Interviewer: What is the target?

Designer: It is HypA from Sodalis, a maturation factor that helps deliver nickel to hydrogenase. The binder is an 83-residue minibinder with three helices. All structures here are predictions, and every change in binding is a computational model's judgment of them, not a measurement.

Interviewer: These are the sequences.

Target: MHEAALTQGLVNILLKEAARHQVRSITLVRLKVGRMKAVEPQALVFCFGAFTEGTLAEGAELIIEPVPAVATCRGCGGDFEVIKFHFQCPRCQSRDVVLIQGDELYIESFDA

Starting binder: MFDWAAEGGYSREEALELLARVADILEEVIDYLFERYGRVSERFEAAARRLLEEYGALSDDPEVQREARRIIRRLLRIIRRRR

The two are predicted to dock like this:
Amino acid sequence: MHEAALTQGLVNILLKEAARHQVRSITLVRLKVGRMKAVEPQALVFCFGAFTEGTLAEGAELIIEPVPAVATCRGCGGDFEVIKFHFQCPRCQSRDVVLIQGDELYIESFDA
Amino acid sequence: MFDWAAEGGYSREEALELLARVADILEEVIDYLFERYGRVSERFEAAARRLLEEYGALSDDPEVQREARRIIRRLLRIIRRRR
Repeated sequence: MHEAALTQGLVNILLKEAARHQVRSITLVRLKVGRMKAVEPQALVFCFGAFTEGTLAEGAELIIEPVPAVATCRGCGGDFEVIKFHFQCPRCQSRDVVLIQGDELYIESFDA
Repeated sequence: MFDWAAEGGYSREEALELLARVADILEEVIDYLFERYGRVSERFEAAARRLLEEYGALSDDPEVQREARRIIRRLLRIIRRRR
């Protein structure tokens, strides 16, 4: 999934929520992005600027807050942070793990 | 960046893959801007160049910088052909 398509969908959601609340302008948007979402933050900022031009969110600051990737090891039952897509338990070396956090992409809040 | 080392932190292969992904994103946004506005502004053109230069610098391997420059030339050619 391209960052452009993801950002376009997010901007559409943002503008719909703003209209529902009769907001005239948006100055800041807080976005939660899971580290396993495989998106580049600077590319998201670039796309956000492009897709908000001419809208009530034009010029809004985009704050990207990463969500750490966390997996549960089925070998030993422990939780661990996944770094650079390395899906191996650091405690028991098992690769039988399940991702429990880090695949998020959503608008947490915006300021009007 | 998500807390990566100042040394670049990327292998040649990782950096080349990221460059390819970024290039695809920029091409899609450039197409959007042409469809919506009929042109790509100098502001967005400069931003696209800077973004590619930043990703080209993620690795010390000179092949990565050369690839970034190739992508930049290709995208600028696309933008300028439609002016």

What does the site look like?

Designer: It lies mainly on two target helices. One carries E3, A4, A5 and Q8, and the other P41, Q42, F46, A50 and F51. The target's acidic E40 and E53 sit in flanking loops, and V33, I64 and P66 lie on nearby strands.

Interviewer: Each variant is compared with its parent, the best design so far. Take R21→F, in the binder's first helix. What does the arginine touch, and what happens?

Designer: It forms salt bridges with the target's E3 and E40 and a hydrogen bond to the backbone of A38. The variant is predicted to bind worse, and has no reliable pose. Phenylalanine offers neither a charge nor a side-chain hydrogen bond donor, so it probably leaves this acidic spot without a partner.

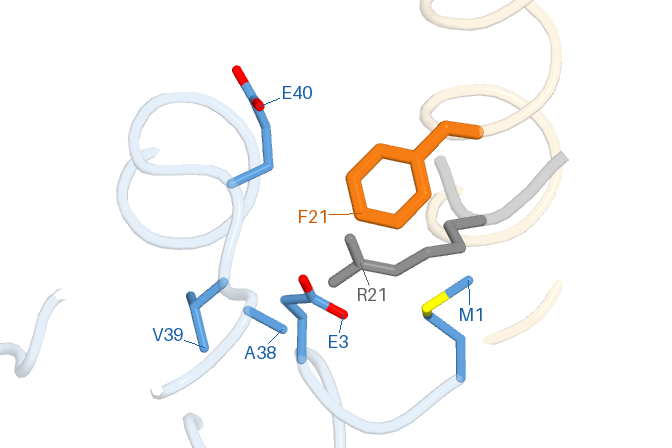
R21→F near target M1, E3, A38, V39 and E40, with the old side chain gray, the new one orange and target residues blue. Only one of the repeated predictions is pictured each time, with dashes for its possible hydrogen bonds; some don't hold up in repeat predictions, and the text doesn't count them.

Interviewer: What about E28→K + Y32→R + A48→T?

Designer: In the binder's first helix, E28 rests against the target's H2 and A4, and Y32 against F51. A48, in its second helix, touches target F46. The modelled interaction gets weaker, and the binder cannot be placed with confidence. The charge reversal at 28 or a branched threonine crowding F46 could be responsible, but this variant cannot separate the three edits.

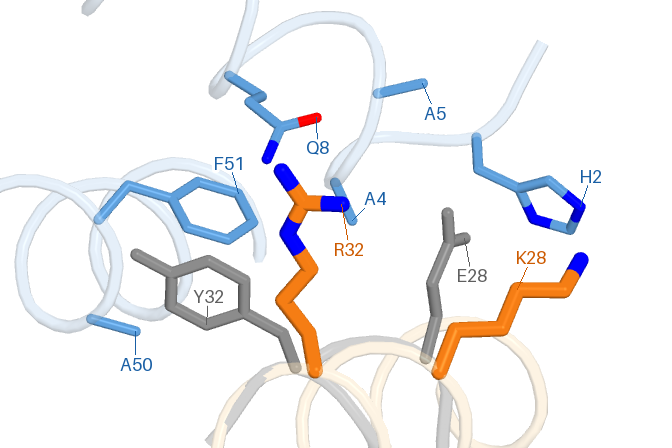
Y32→R and E28→K, overlaid on the parent's pose, with target H2, A4, A5, Q8, A50 and F51.

Interviewer: How does I25→Y fare?

Designer: I25, midway along the binder's first helix, lies against target E3. Tyrosine there is predicted to impair binding. No trustworthy pose emerges, so I can only infer that the ring is too large for the space between binder and target.

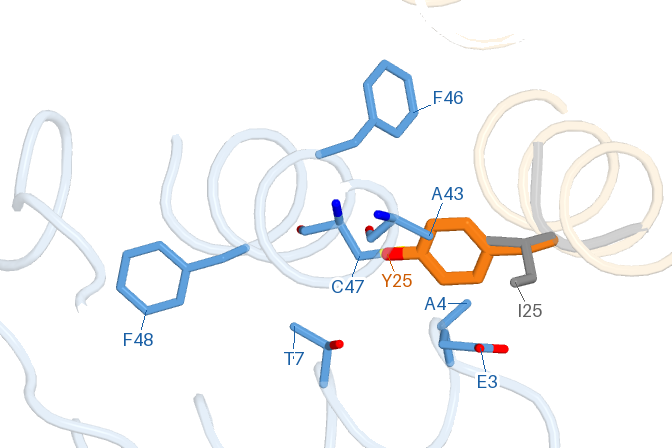
I25→Y, overlaid on the parent's pose, among target E3, A4, T7, A43, F46, C47 and F48.

Interviewer: And F2→L, in the binder's opening loop?

Designer: The phenylalanine sits on the target's P41 and P66. Predicted binding is about the same, so the parent stays. Leucine keeps P41 and meets Q42 in place of P66, which suggests that a nonpolar side chain can serve here without being aromatic.

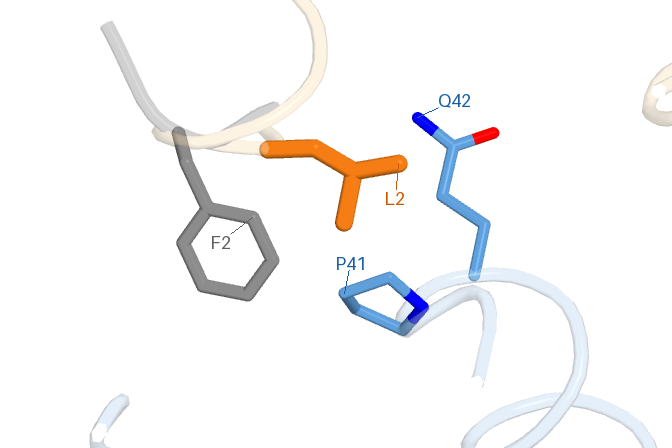
F2→L beside target P41 and Q42, with the parent overlaid on the variant's pose.

Interviewer: What comes of M1→Q + A47→N?

Designer: The binder's M1 only grazes target Q42, while A47, in the second helix, touches target F46. The modelled interaction hardly changes. The glutamine finds no lasting partner, and the asparagine still touches F46. Binder V29 loses F46, and binder F44 loses the target's G49 and E53, apparently at little net cost.

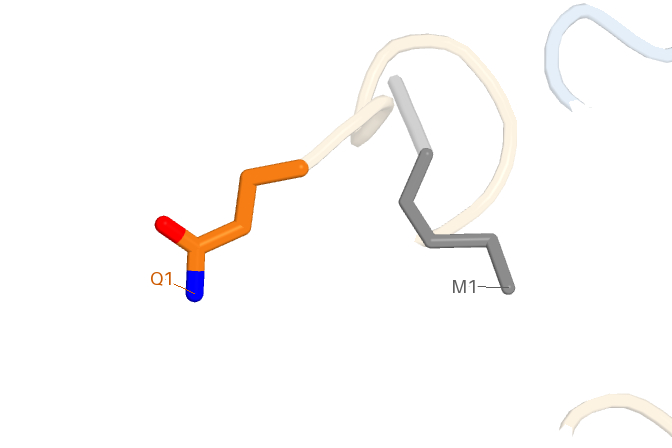
M1→Q, with the parent overlaid on the variant's pose and no target residue near enough to draw.

Interviewer: Suppose the edits are F2→L + R69→E.

Designer: Binder F2 lies on the target's P41 and P66, and R69, in the binder's third helix, has no stable contact with the target. This is neither a better nor a poorer predicted binder. Leucine now touches target P41 and I64. The glutamate also stays out of the interface, which may be why the charge reversal is tolerated.

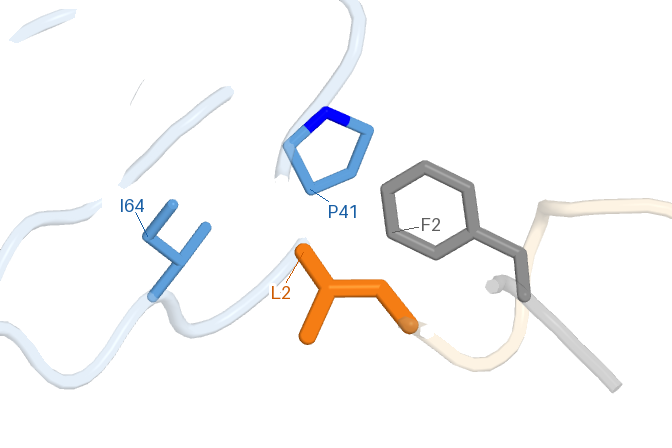
F2→L beside target P41 and I64, with the parent overlaid on the variant's pose.

Interviewer: What does M1→Q do alone?

Designer: It replaces the methionine that brushes target Q42, and predicted binding stays essentially level. Glutamine makes no persistent contact, so that light touch seems dispensable. The starting design is still the parent.

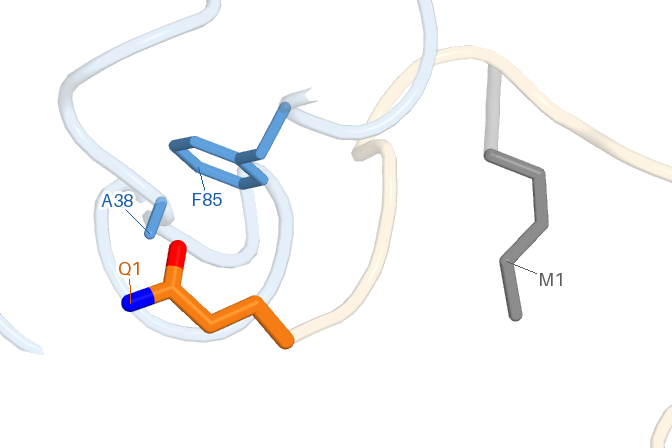
M1→Q with target A38 and F85, the parent overlaid on the variant's pose.

Interviewer: How about E28→D + Y32→R?

Designer: Binder E28 touches the target's H2 and A4, and Y32 touches F51. The pair is predicted to improve binding, and this variant becomes the parent. Aspartate keeps A4. Arginine lies along the target's A4, A5, Q8 and F51 and hydrogen-bonds to Q8. The binder's V29 and L33 also gain F51, and its S41 bonds to target E53, although its F2 leaves P41 and P66 and its L18 leaves E40.

Arginine plausibly suits this spot because its long stem covers nonpolar surface while its tip reaches a polar partner. But it also appeared in the weaker variant with E28→K + A48→T, so its neighbors seem to matter, and neither edit gets sole credit.

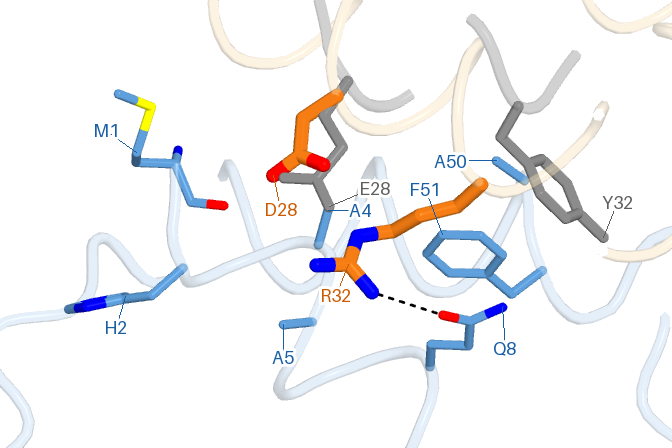
Y32→R and E28→D with target M1, H2, A4, A5, Q8, A50 and F51.

Interviewer: From that parent, what happens with M1→Q + D28→E?

Designer: Here the binder's M1 rests on target Q42, and D28 on target A4. The variant is predicted to bind far worse, with no dependable pose. Since M1→Q made little difference earlier, suspicion falls on the glutamate, whose extra length may fit badly alongside binder R32. That remains a guess, because the methionine is also more engaged in this parent.

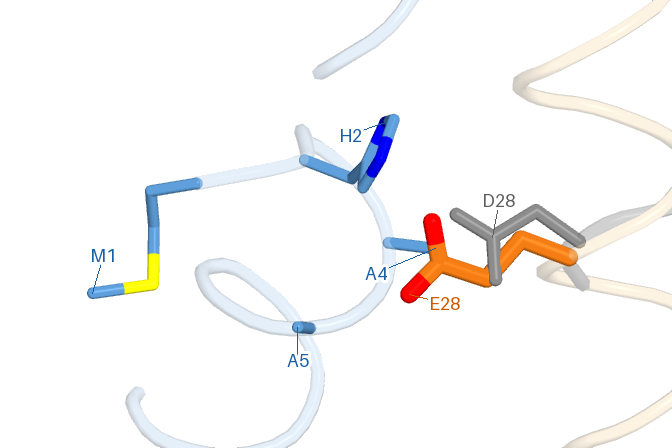
D28→E near target M1, H2, A4 and A5.

Interviewer: And R21→E + D28→I + R36→E?

Designer: All are in the binder's first helix. R21 pairs with the target's E3 and E40, D28 touches A4, and R36 hydrogen-bonds to N12. The combination is computed to be strongly unfavorable and yields no convincing pose. Glutamate at 21 would face two like charges, an obvious source of repulsion, though the other edits may contribute.

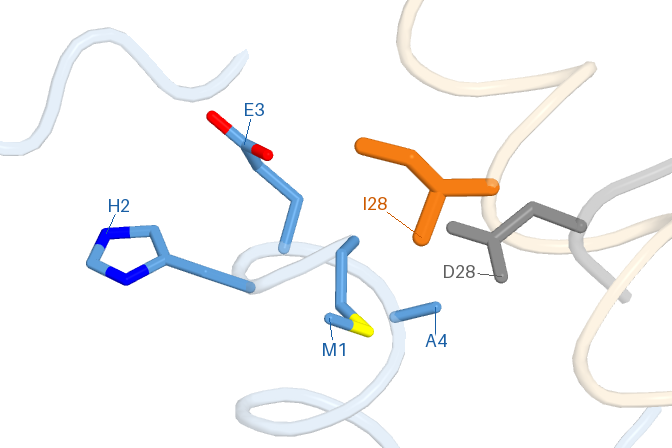
D28→I near target M1, H2, E3 and A4.

Interviewer: What is the prediction for R21→M + R32→P?

Designer: Binder R21 makes those same salt bridges, and R32 spans the target's A4, A5, Q8 and F51, with its hydrogen bond to Q8. The modelled interaction gets much weaker, and the placement is uncertain. Methionine has length but no charge. Proline cannot bond to Q8 as arginine does, and it tends to disrupt a helix. Either could account for the loss.

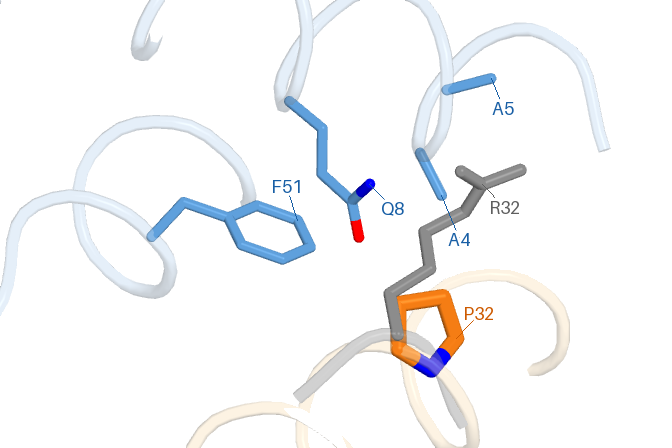
R32→P with target A4, A5, Q8 and F51.

Interviewer: Consider M1→S + R43→H.

Designer: Binder M1 touches target Q42. R43, in the second helix, lies against target E53 and forms a salt bridge with E58. This is a much poorer predicted binder, without a pose I can trust. Histidine is shorter and mostly uncharged, so it probably cannot keep the bridge, but an effect of the serine is not excluded.

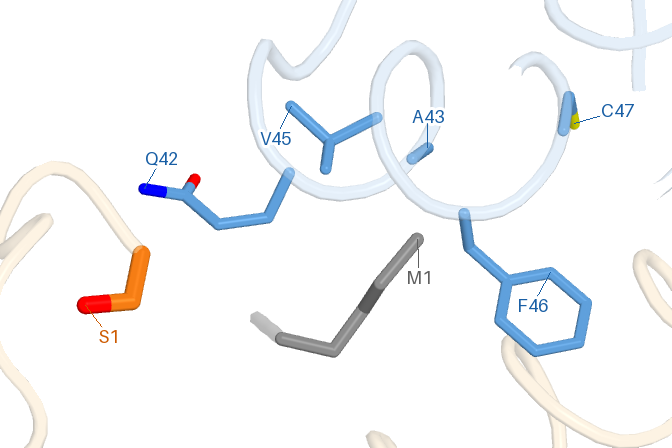
M1→S, overlaid on the parent's pose, with target Q42, A43, V45, F46 and C47.

Interviewer: What about R83→Q, at the binder's C-terminus?

Designer: That arginine has no regular contact with the target. The edit is computed to be favorable and is carried forward. Glutamine has no such contact either, and the only gain is binder L33 touching target A50. The contacts don't really explain this result.

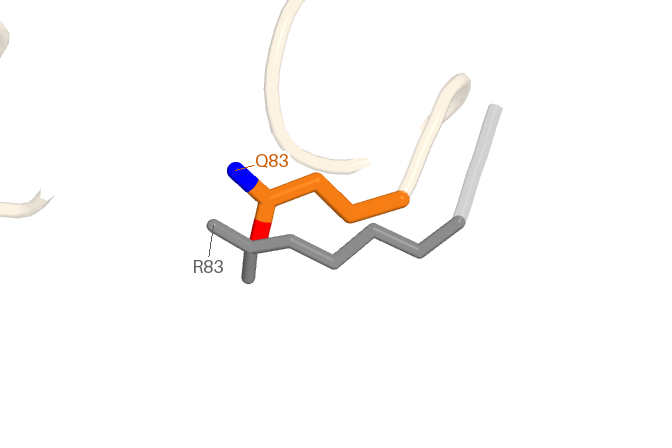
R83→Q, with no target residue near enough to draw.

Interviewer: On that parent, how does M1→Q + D3→R + L26→V do?

Designer: Neither M1 nor D3 in the binder's opening loop holds on to the target in this parent, while L26, in the first helix, touches target F46. The variant is predicted to bind far better and becomes the new parent. Glutamine stays free, arginine skims the target's E40 and Q42, and valine keeps F46. Binder L33 loses A50, but the unedited W4 gains the target's V33, R35 and P66.

Replacing a negative charge with a positive one near target E40 may help the loop settle and seat that tryptophan. The smaller valine could also adjust the fit over F46, and no edit can be credited alone.

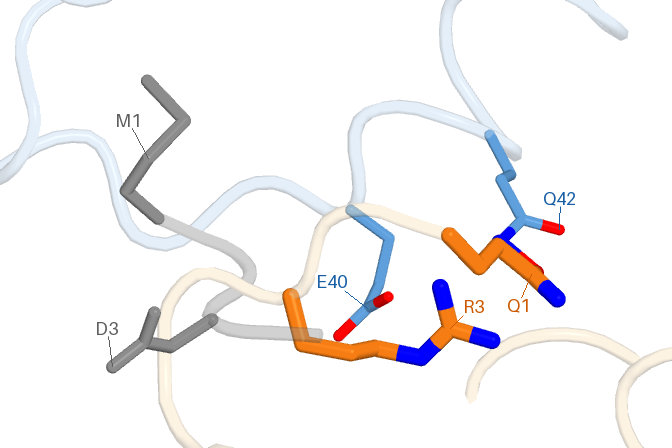
M1→Q and D3→R with target E40 and Q42, the parent overlaid on the variant's pose.

Interviewer: What does A47→N do by itself now?

Designer: The binder's alanine touches target F46. The edit leaves the modelled interaction much as it was and is not kept. Asparagine touches the same ring, so there seems to be room for a somewhat larger polar group, with no evident benefit.

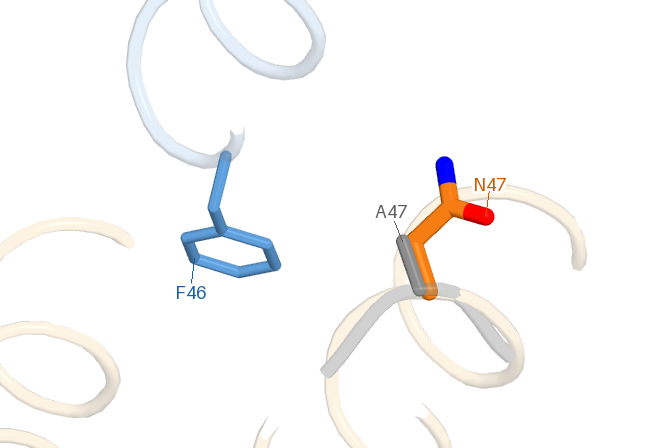
A47→N beside target F46.

Interviewer: And F2→L in this setting?

Designer: Binder F2 rests on target P41. The variant is predicted to bind about as well as the parent, which stays. Leucine touches P41 and V33, while binder W4 gives up V33. The two binder residues appear simply to share out the same nonpolar patch differently.

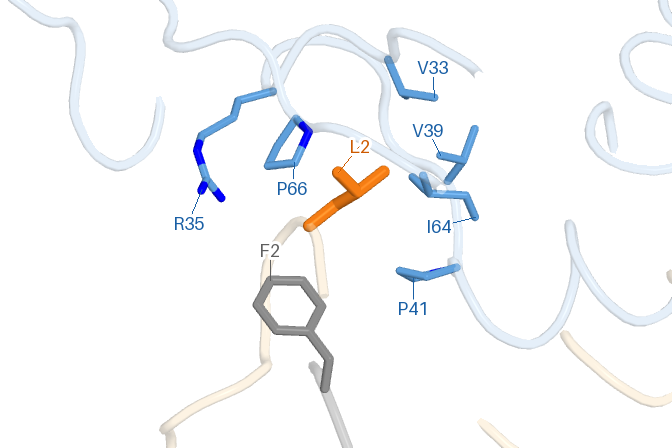
F2→L with target V33, R35, V39, P41, I64 and P66, the parent overlaid on the variant's pose.

Interviewer: What happens with F2→Y + R21→E + V29→I?

Designer: Binder F2 touches target P41. R21 forms a salt bridge with target E3 and bonds to the A38 backbone, and V29, in the first helix, fits against the target's A4, F46 and F51. Together the edits are predicted to impair binding severely, and no credible pose results. Repulsion between the new glutamate and E3 is a likely cause, consistent with every other replacement of R21. The added hydroxyl at 2 or extra bulk at 29 might also hurt.

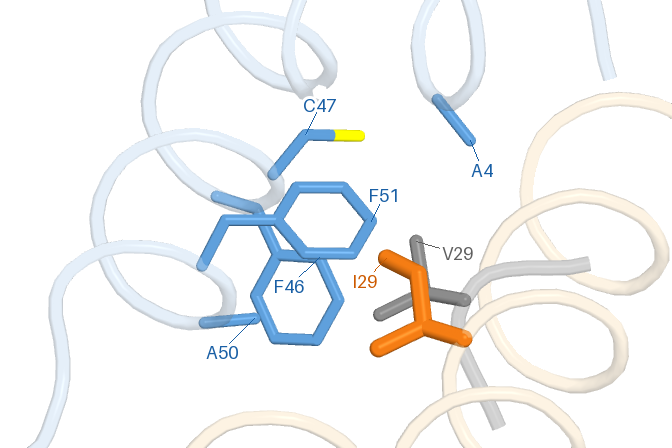
V29→I among target A4, F46, C47, A50 and F51.

Interviewer: Which design comes out best overall?

Designer: The one carrying M1→Q + D3→R + L26→V + E28→D + Y32→R + R83→Q. It is predicted to bind far better than the start, and its interface is modelled with confidence.

Its sequence is: QFRWAAEGGYSREEALELLARVADIVEDVIDRLFERYGRVSERFEAAARRLLEEYGALSDDPEVQREARRIIRRLLRIIRRRQ

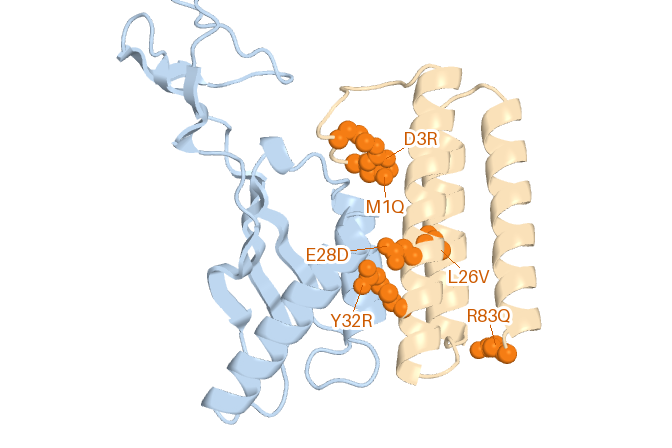
The final complex, with the target pale blue, the binder pale orange and side chains that differ from the start as orange spheres.

Interviewer: So what does this target want from a binder?

Designer: The predictions favor a nonpolar center with well-placed positive charges around it. The binder's V26, V29, L33, F44, A47, A48 and L51 cover the target's F46 and F51, with a compact I25 beside E3 and A43. W4 spreads over the target's V33, R35, P41, I64 and P66, next to either phenylalanine or leucine at binder position 2.

Around that center, they favor arginine at binder position 21 for target E3 and the A38 backbone, at 43 for E58, and at 32 for Q8, accompanied by the short D28. Binder Y55 and S41 add hydrogen bonds to the target's E40 and E53.

They argue against losing the charge at 21 or putting tyrosine at 25. Proline at 32, histidine at 43 and longer or branched replacements for D28 are also suspect, although each appears only alongside other edits.